# Tuning a minibinder against an AhpC/TSA family protein

The target was an AhpC/TSA family protein from Cyclobacteriaceae, or possibly one domain of it. Its site combined hydrophobic side chains on helices with polar loops and several acidic residues.

Target sequence: MKTSLKITPFIIIVLAFSFCNTKNNTENVVRNGESLANTVLTLPDSLTLYKSEFSEVPRTVAINSTSVVVFINVSCVTCIDELDYWLENSAKLQEKNIPMIFILRASDDFYFFKFLIENENKELPEGSFYLDIKDEFRVLNEKLLTHEVNTFLIDQGLKVIKSGNPIKSSSFAKDLFEWEF

The starting 66-residue minibinder: LPGLSPKDRRDYELYLEALASVLDDRDEQLAEAGGGERAEIRRRKAHIYRAIAKNAIDFLEEALRQ

Co-folded model of the target and the binder:
Amino acid sequence: MKTSLKITPFIIIVLAFSFCNTKNNTENVVRNGESLANTVLTLPDSLTLYKSEFSEVPRTVAINSTSVVVFINVSCVTCIDELDYWLENSAKLQEKNIPMIFILRASDDFYFFKFLIENENKELPEGSFYLDIKDEFRVLNEKLLTHEVNTFLIDQGLKVIKSGNPIKSSSFAKDLFEWEF
Amino acid sequence: LPGLSPKDRRDYELYLEALASVLDDRDEQLAEAGGGERAEIRRRKAHIYRAIAKNAIDFLEEALRQ
Repeated sequence: MKTSLKITPFIIIVLAFSFCNTKNNTENVVRNGESLANTVLTLPDSLTLYKSEFSEVPRTVAINSTSVVVFINVSCVTCIDELDYWLENSAKLQEKNIPMIFILRASDDFYFFKFLIENENKELPEGSFYLDIKDEFRVLNEKLLTHEVNTFLIDQGLKVIKSGNPIKSSSFAKDLFEWEF
Repeated sequence: LPGLSPKDRRDYELYLEALASVLDDRDEQLAEAGGGERAEIRRRKAHIYRAIAKNAIDFLEEALRQ
């Protein structure tokens, strides 16, 4: 249905949100970065472990050490780039024995992600993959997740040590990959 | 498509292949379904088709803007 709103307002609304979110996120990140030093990431019980084939096995995500959590919309325009980035760069964290946890959401019932794995044999980065089928991780962490922030360095208590997106911030990428302990 | 990098062209082609795959799945499910199930299968496939098509269009628009 394209009647919508008579002026393609979805595109206008999306651009306005992106512009407002970018401006608000930049200001909020600066102020919230100072106050986010003790912010905690929330892991819902609803995540489904992906194990090299589409098995819908519910699992509690266990965080036993300093880890990296990456949130990716695998039905979004950037998901191929996000997966390729980590395929090329995850070895830097592997060498430090830092676990990587990928949390995936999709608006297409994960059809495109399944198609990439099963029909195209796409390689996945090293790490554990969880499907956010109920969209709960995104909602629970929506104040931490922005257009510019989808990657979190966390401790065992789920406290956020650093946050950002290494594709969008070279300074965050440097902080992440040069982290000691 | 002219003006796309090789990577962007491959990524766009993957979305087009996924759209074709959704159409192929439709015939198997409809052949097995009863009457009420057919309407639900059509709605679910249309939802998936529209989601992938939207993502492919958004990807193409973004890639051409760069």

On the target, Y111, F112 and F115 formed an aromatic patch, accompanied by the S107–D109 loop and a stretch from S75 to D81. All binding effects described here came from structure-based predictions, and neither the structures nor the outcomes were measured. Each trial made one change to the best design so far, called the reference.

## Helix 1 and the target's helices

Trial 1 compared D11S with the reference, and predicted binding was judged far worse. Binder D11 had rested against target I80, close to the like charge of D81. The serine variant could not be placed reliably, but the lost I80 contact may have outweighed any relief from repulsion.

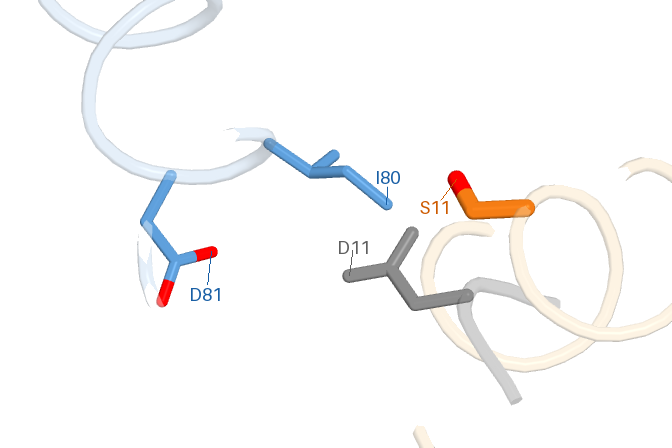
D11S beside target I80 and D81, with the old side chain in gray, the new one in orange and target residues in blue. In every panel, a dashed line is a polar contact in that particular model; the text goes by what most predictions agree on, which may be fewer bonds.

In trial 2, the model estimated that L14M greatly diminished binding. Binder L14 had sat against target F112 and E120, and no dependable arrangement emerged with methionine. Both residues are hydrophobic, so leucine's branched, less flexible shape probably mattered.

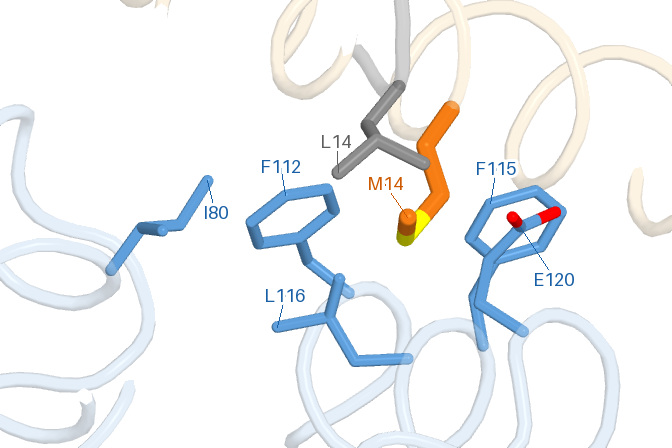
L14M with target I80, F112, F115, L116 and E120.

Trial 3 introduced S21D, and predicted affinity worsened sharply. Binder S21 had hydrogen-bonded to target Y111 while fitting against Y111 and F115. The new contacts were uncertain, though a larger, charged group would plausibly be costly to strip of water beside two aromatic rings.

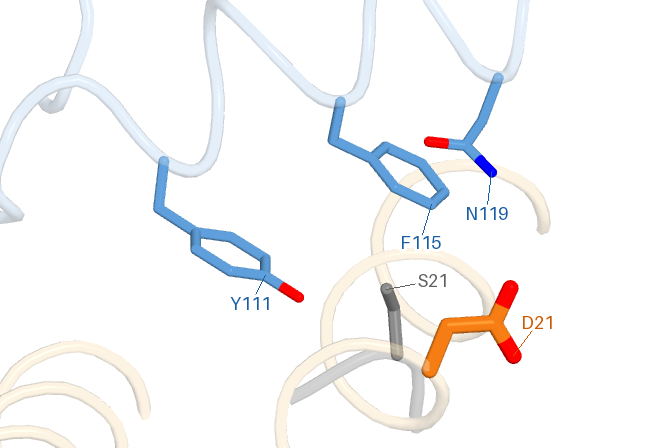
S21D with target Y111, F115 and N119.

## The S75–D81 stretch and the aromatic patch

Trial 4 assessed N55K, whose modelled binding was far weaker than that of the reference. N55, on binder helix 2, had touched target S75 and hydrogen-bonded to its backbone. Lysine gave no trustworthy placement; it may have been too long to reproduce the short amide's bond.

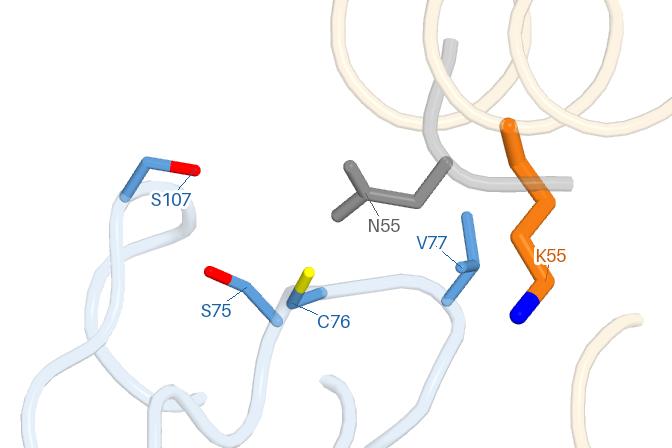
N55K near target S75, C76, V77 and S107.

A18R, in trial 5, was predicted to be highly unfavorable for binding. The methyl group of A18, on binder helix 1, had nestled against target F112 and F115. The arginine complex was too uncertain to interpret, but a long, charged side chain probably lacked room there.

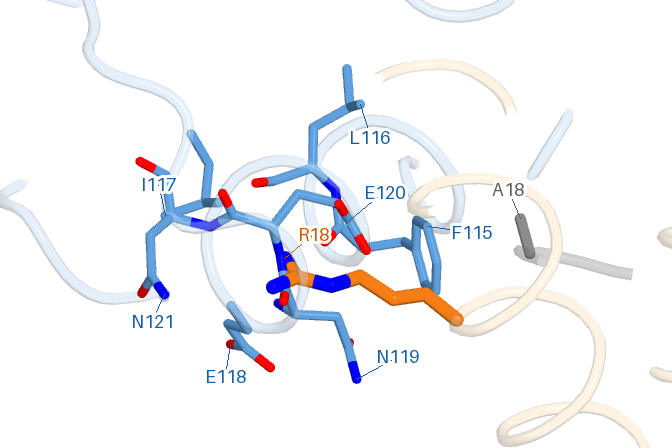
A18R alongside target residues F115 through N121.

Trial 6's Y15E variant was expected to bind far more weakly than the reference. Y15, on binder helix 1, had done two jobs, contacting target F112 and hydrogen-bonding to the backbone of C76. Glutamate's contacts could not be established, though it has no ring to offer F112.

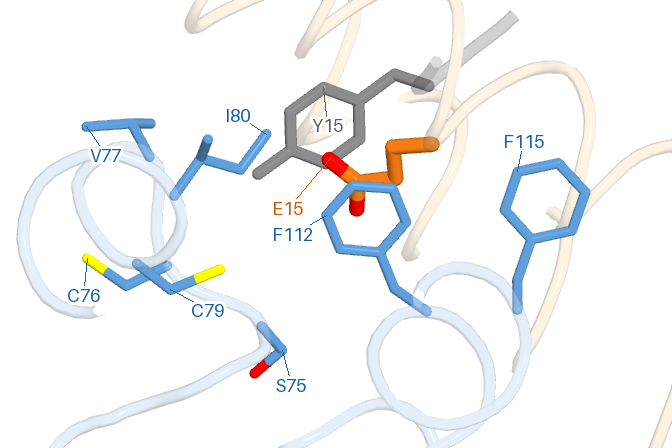
Y15E with target residues including C76, V77, I80 and F112.

Trial 7 set Y15R against the reference, and its computed binding was judged far worse. Arginine also left the binder without a reliable position. Since both charges did poorly, the likely problem was losing tyrosine's combination of aromatic surface and hydrogen bonding.

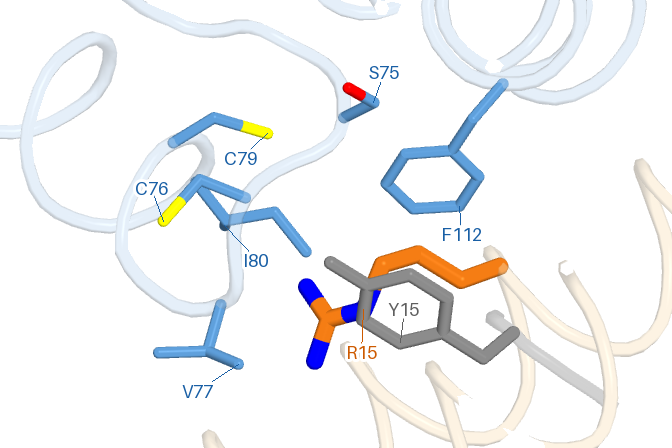
Y15R with target S75, C76, V77, C79, I80 and F112.

For trial 8, the model estimated that D11G severely reduced binding. Glycine removed the side chain that had met target I80, and no clear binding mode remained. Together with D11S, this suggested that shrinking this residue cost useful contact, although glycine may also have loosened the helix. The starting design remained the reference.

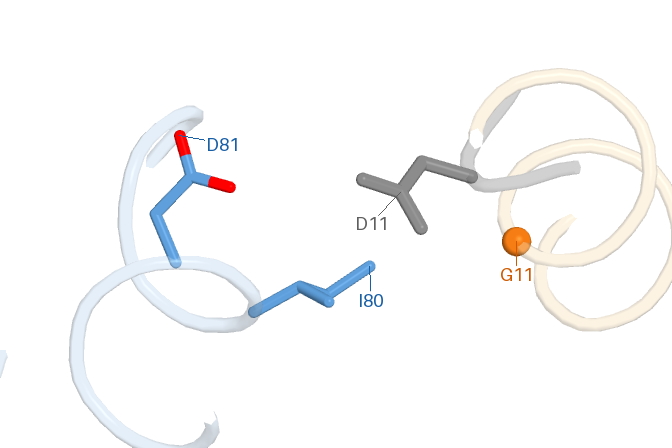
D11G next to target I80 and D81.

## Helix 2 along the S107 loop and V77

Trial 9 introduced A51E, and predicted affinity improved greatly. Binder A51 had simply leaned on target D108, whereas glutamate kept that contact and also reached S107, forming a hydrogen bond. Elsewhere, binder L14 gained contact with target L116 and binder I52 with target F112, while binder Y15 lost its bond to the target C76 backbone.

An acid beside D108 might look unpromising, but the new hydrogen bond and extra packing apparently outweighed any repulsion. A51E was carried forward into the reference.

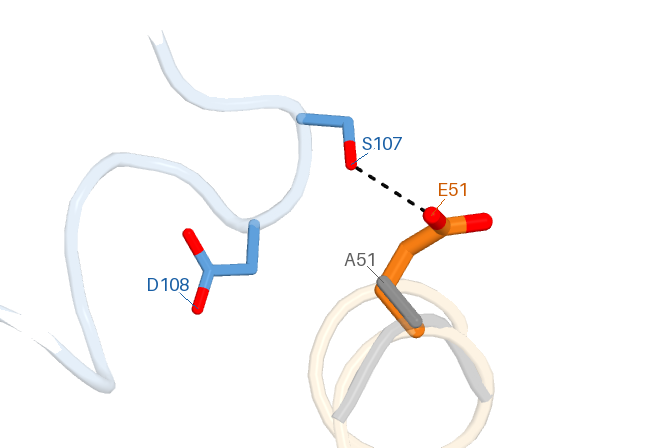
A51E beside target S107 and D108.

Trial 10 examined D58A, whose modelled binding was about on par with that of the reference. Aspartate and alanine alike only grazed target V77, so there was probably little to gain or lose. The change was not kept.

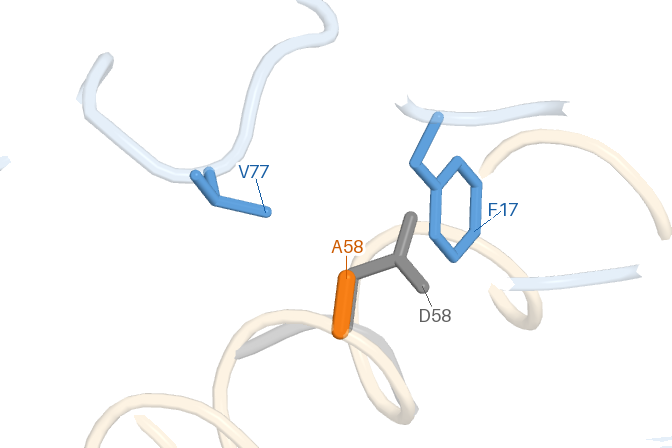
D58A with target F17 and V77.

## Around target F115 and Y111

E17M, in trial 11, was predicted to be favorable for binding. E17, on binder helix 1, had lain against target F115 with its negative charge near target E120. Methionine preserved the F115 contact without that charge, and its nonpolar side chain probably suited the ring better. The reference now carried both A51E and E17M.

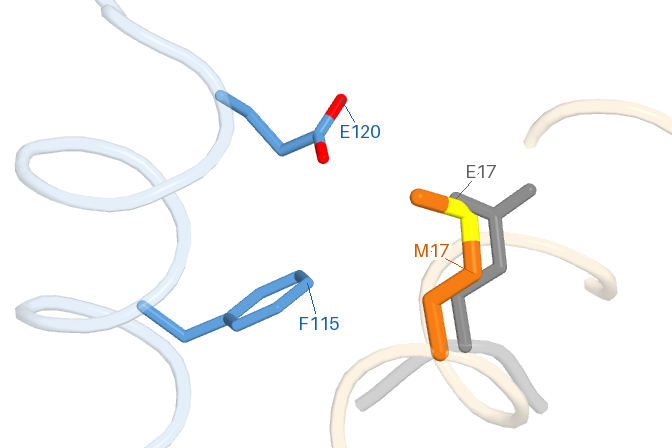
E17M beside target F115 and E120.

The I48F variant of trial 12 was expected to show much weaker binding than the reference. I48, on binder helix 2, had fitted against target D109 and Y111. No convincing complex emerged with phenylalanine, whose larger, rigid ring may have crowded that spot.

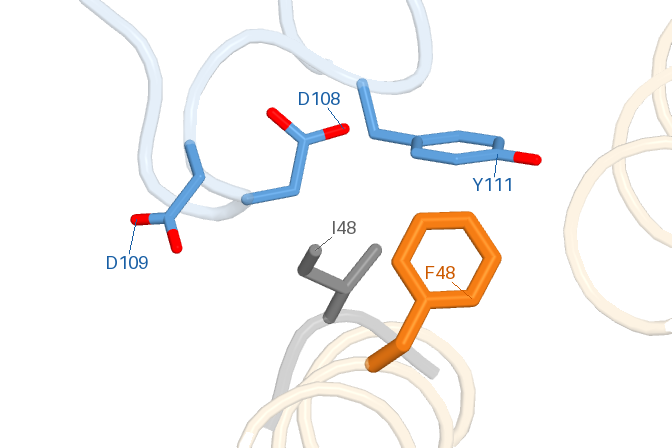
I48F with target D108, D109 and Y111.

Trial 13 compared E51L with the reference, and predicted binding came out far worse. Binder E51 had touched target S107 and D108 and hydrogen-bonded to S107, which a leucine side chain cannot do. Leucine's placement was uncertain, but the alanine, glutamate and leucine results suggested that added size helped at this polar loop only with a suitable polar group.

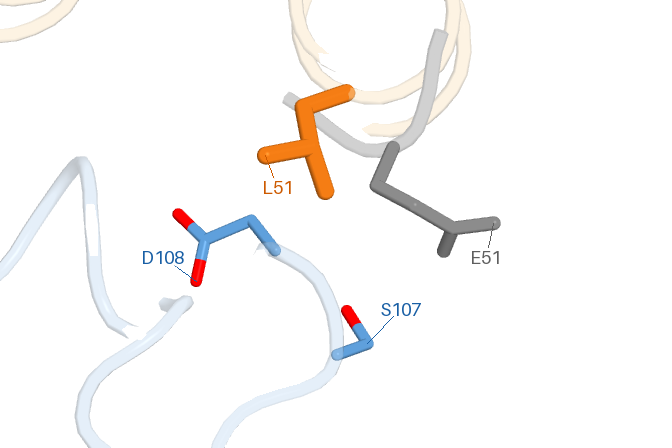
E51L next to target S107 and D108.

In trial 14, the model estimated that V22D, on binder helix 1, strongly diminished binding. Aspartate retained valine's contact and backbone hydrogen bond with target Y111, but the binder shifted. Binder L14 lost target L116, and binder I48 lost target D109 and Y111. Binder Y12 picked up target V77, while binder D8 and D11 ended up near the like charges of target D81 and D84, respectively. A charge against Y111 thus seemed to disturb the wider interface even though the local contacts survived.

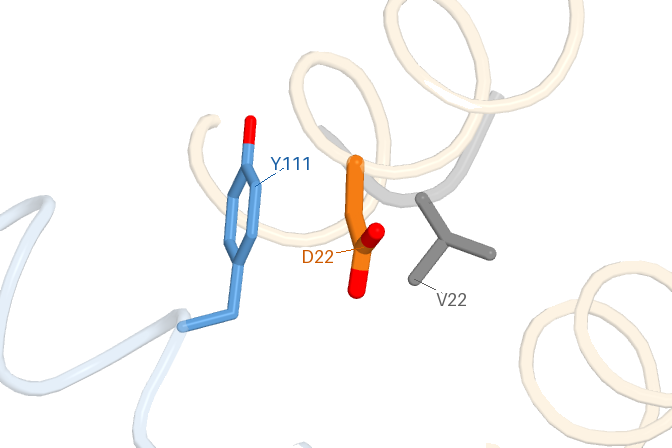
V22D beside target Y111.

## Helix 2 opposite D108 and V77

Trial 15 assessed I52K, and its computed binding was far weaker than that of the reference. Binder I52 had been seated against target D108 and Y111. Lysine could in principle pair with D108, but no reliable structure supported that, and losing the branched hydrophobic side chain was the likelier effect.

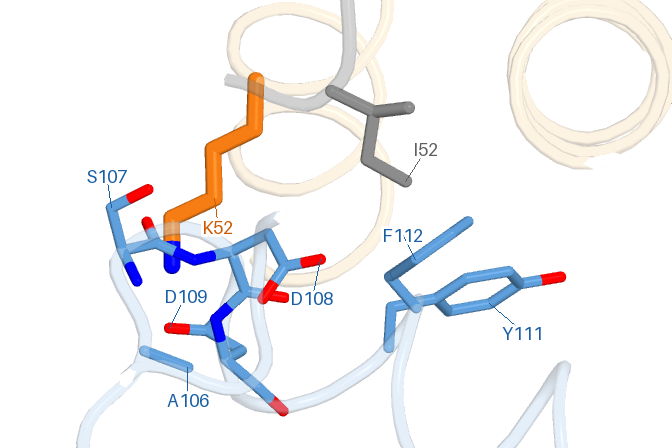
I52K with target A106 through D109, Y111 and F112.

F59Y, in trial 16, was predicted to be very unfavorable for binding. Binder F59 had pressed against target V77, and the tyrosine variant could not be positioned with confidence. The extra hydroxyl may have been unwelcome beside valine, but the contacts did not explain so large a loss.

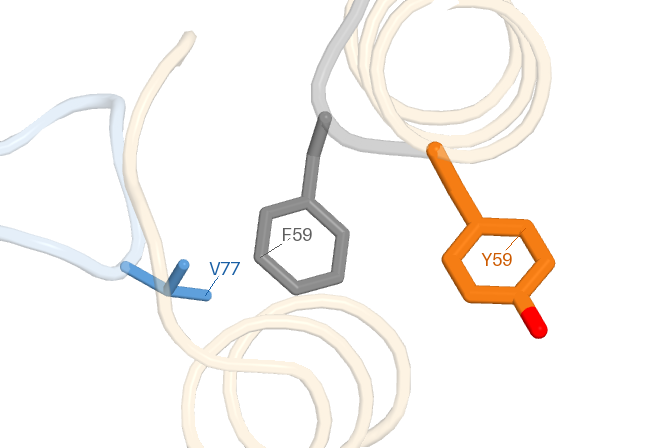
F59Y beside target V77.

## What this target wants from a binder

The best design combined E17M and A51E. It was predicted to bind far better than the start, with a confidently modelled interface.

Its sequence: LPGLSPKDRRDYELYLMALASVLDDRDEQLAEAGGGERAEIRRRKAHIYREIAKNAIDFLEEALRQ

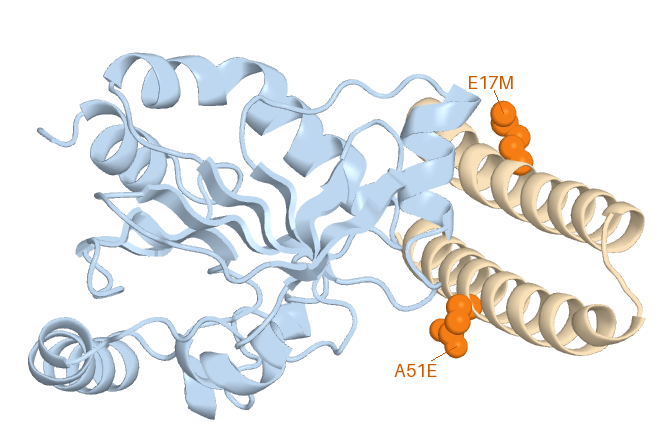
The whole final complex, with the target in pale blue, the binder in pale orange and the E17M and A51E side chains as orange spheres.

The predictions favored a close, largely nonpolar fit over the target's aromatic patch. On the binder, that meant branched hydrophobic residues at 14, 22, 48 and 52, small ones at 18 and 21, and methionine over glutamate at 17. Around target V77, they favored keeping binder D11, Y15 and F59, with Y15 hydrogen-bonding to the V77 backbone in the final model.

At the target's loops, the predictions favored polar partners: binder E51 for target S107 and binder N55 for the target S75 backbone. Binder K7 formed a salt bridge with target D81 and binder D25 a hydrogen bond with target Y111, though neither was varied. Binder position 58 tolerated alanine.

The predictions argued against new charges facing the aromatic patch, extra bulk in snug positions, shrinking binder residue 11 and putting leucine at 51. Even conservative swaps such as L14M and F59Y carried large predicted costs.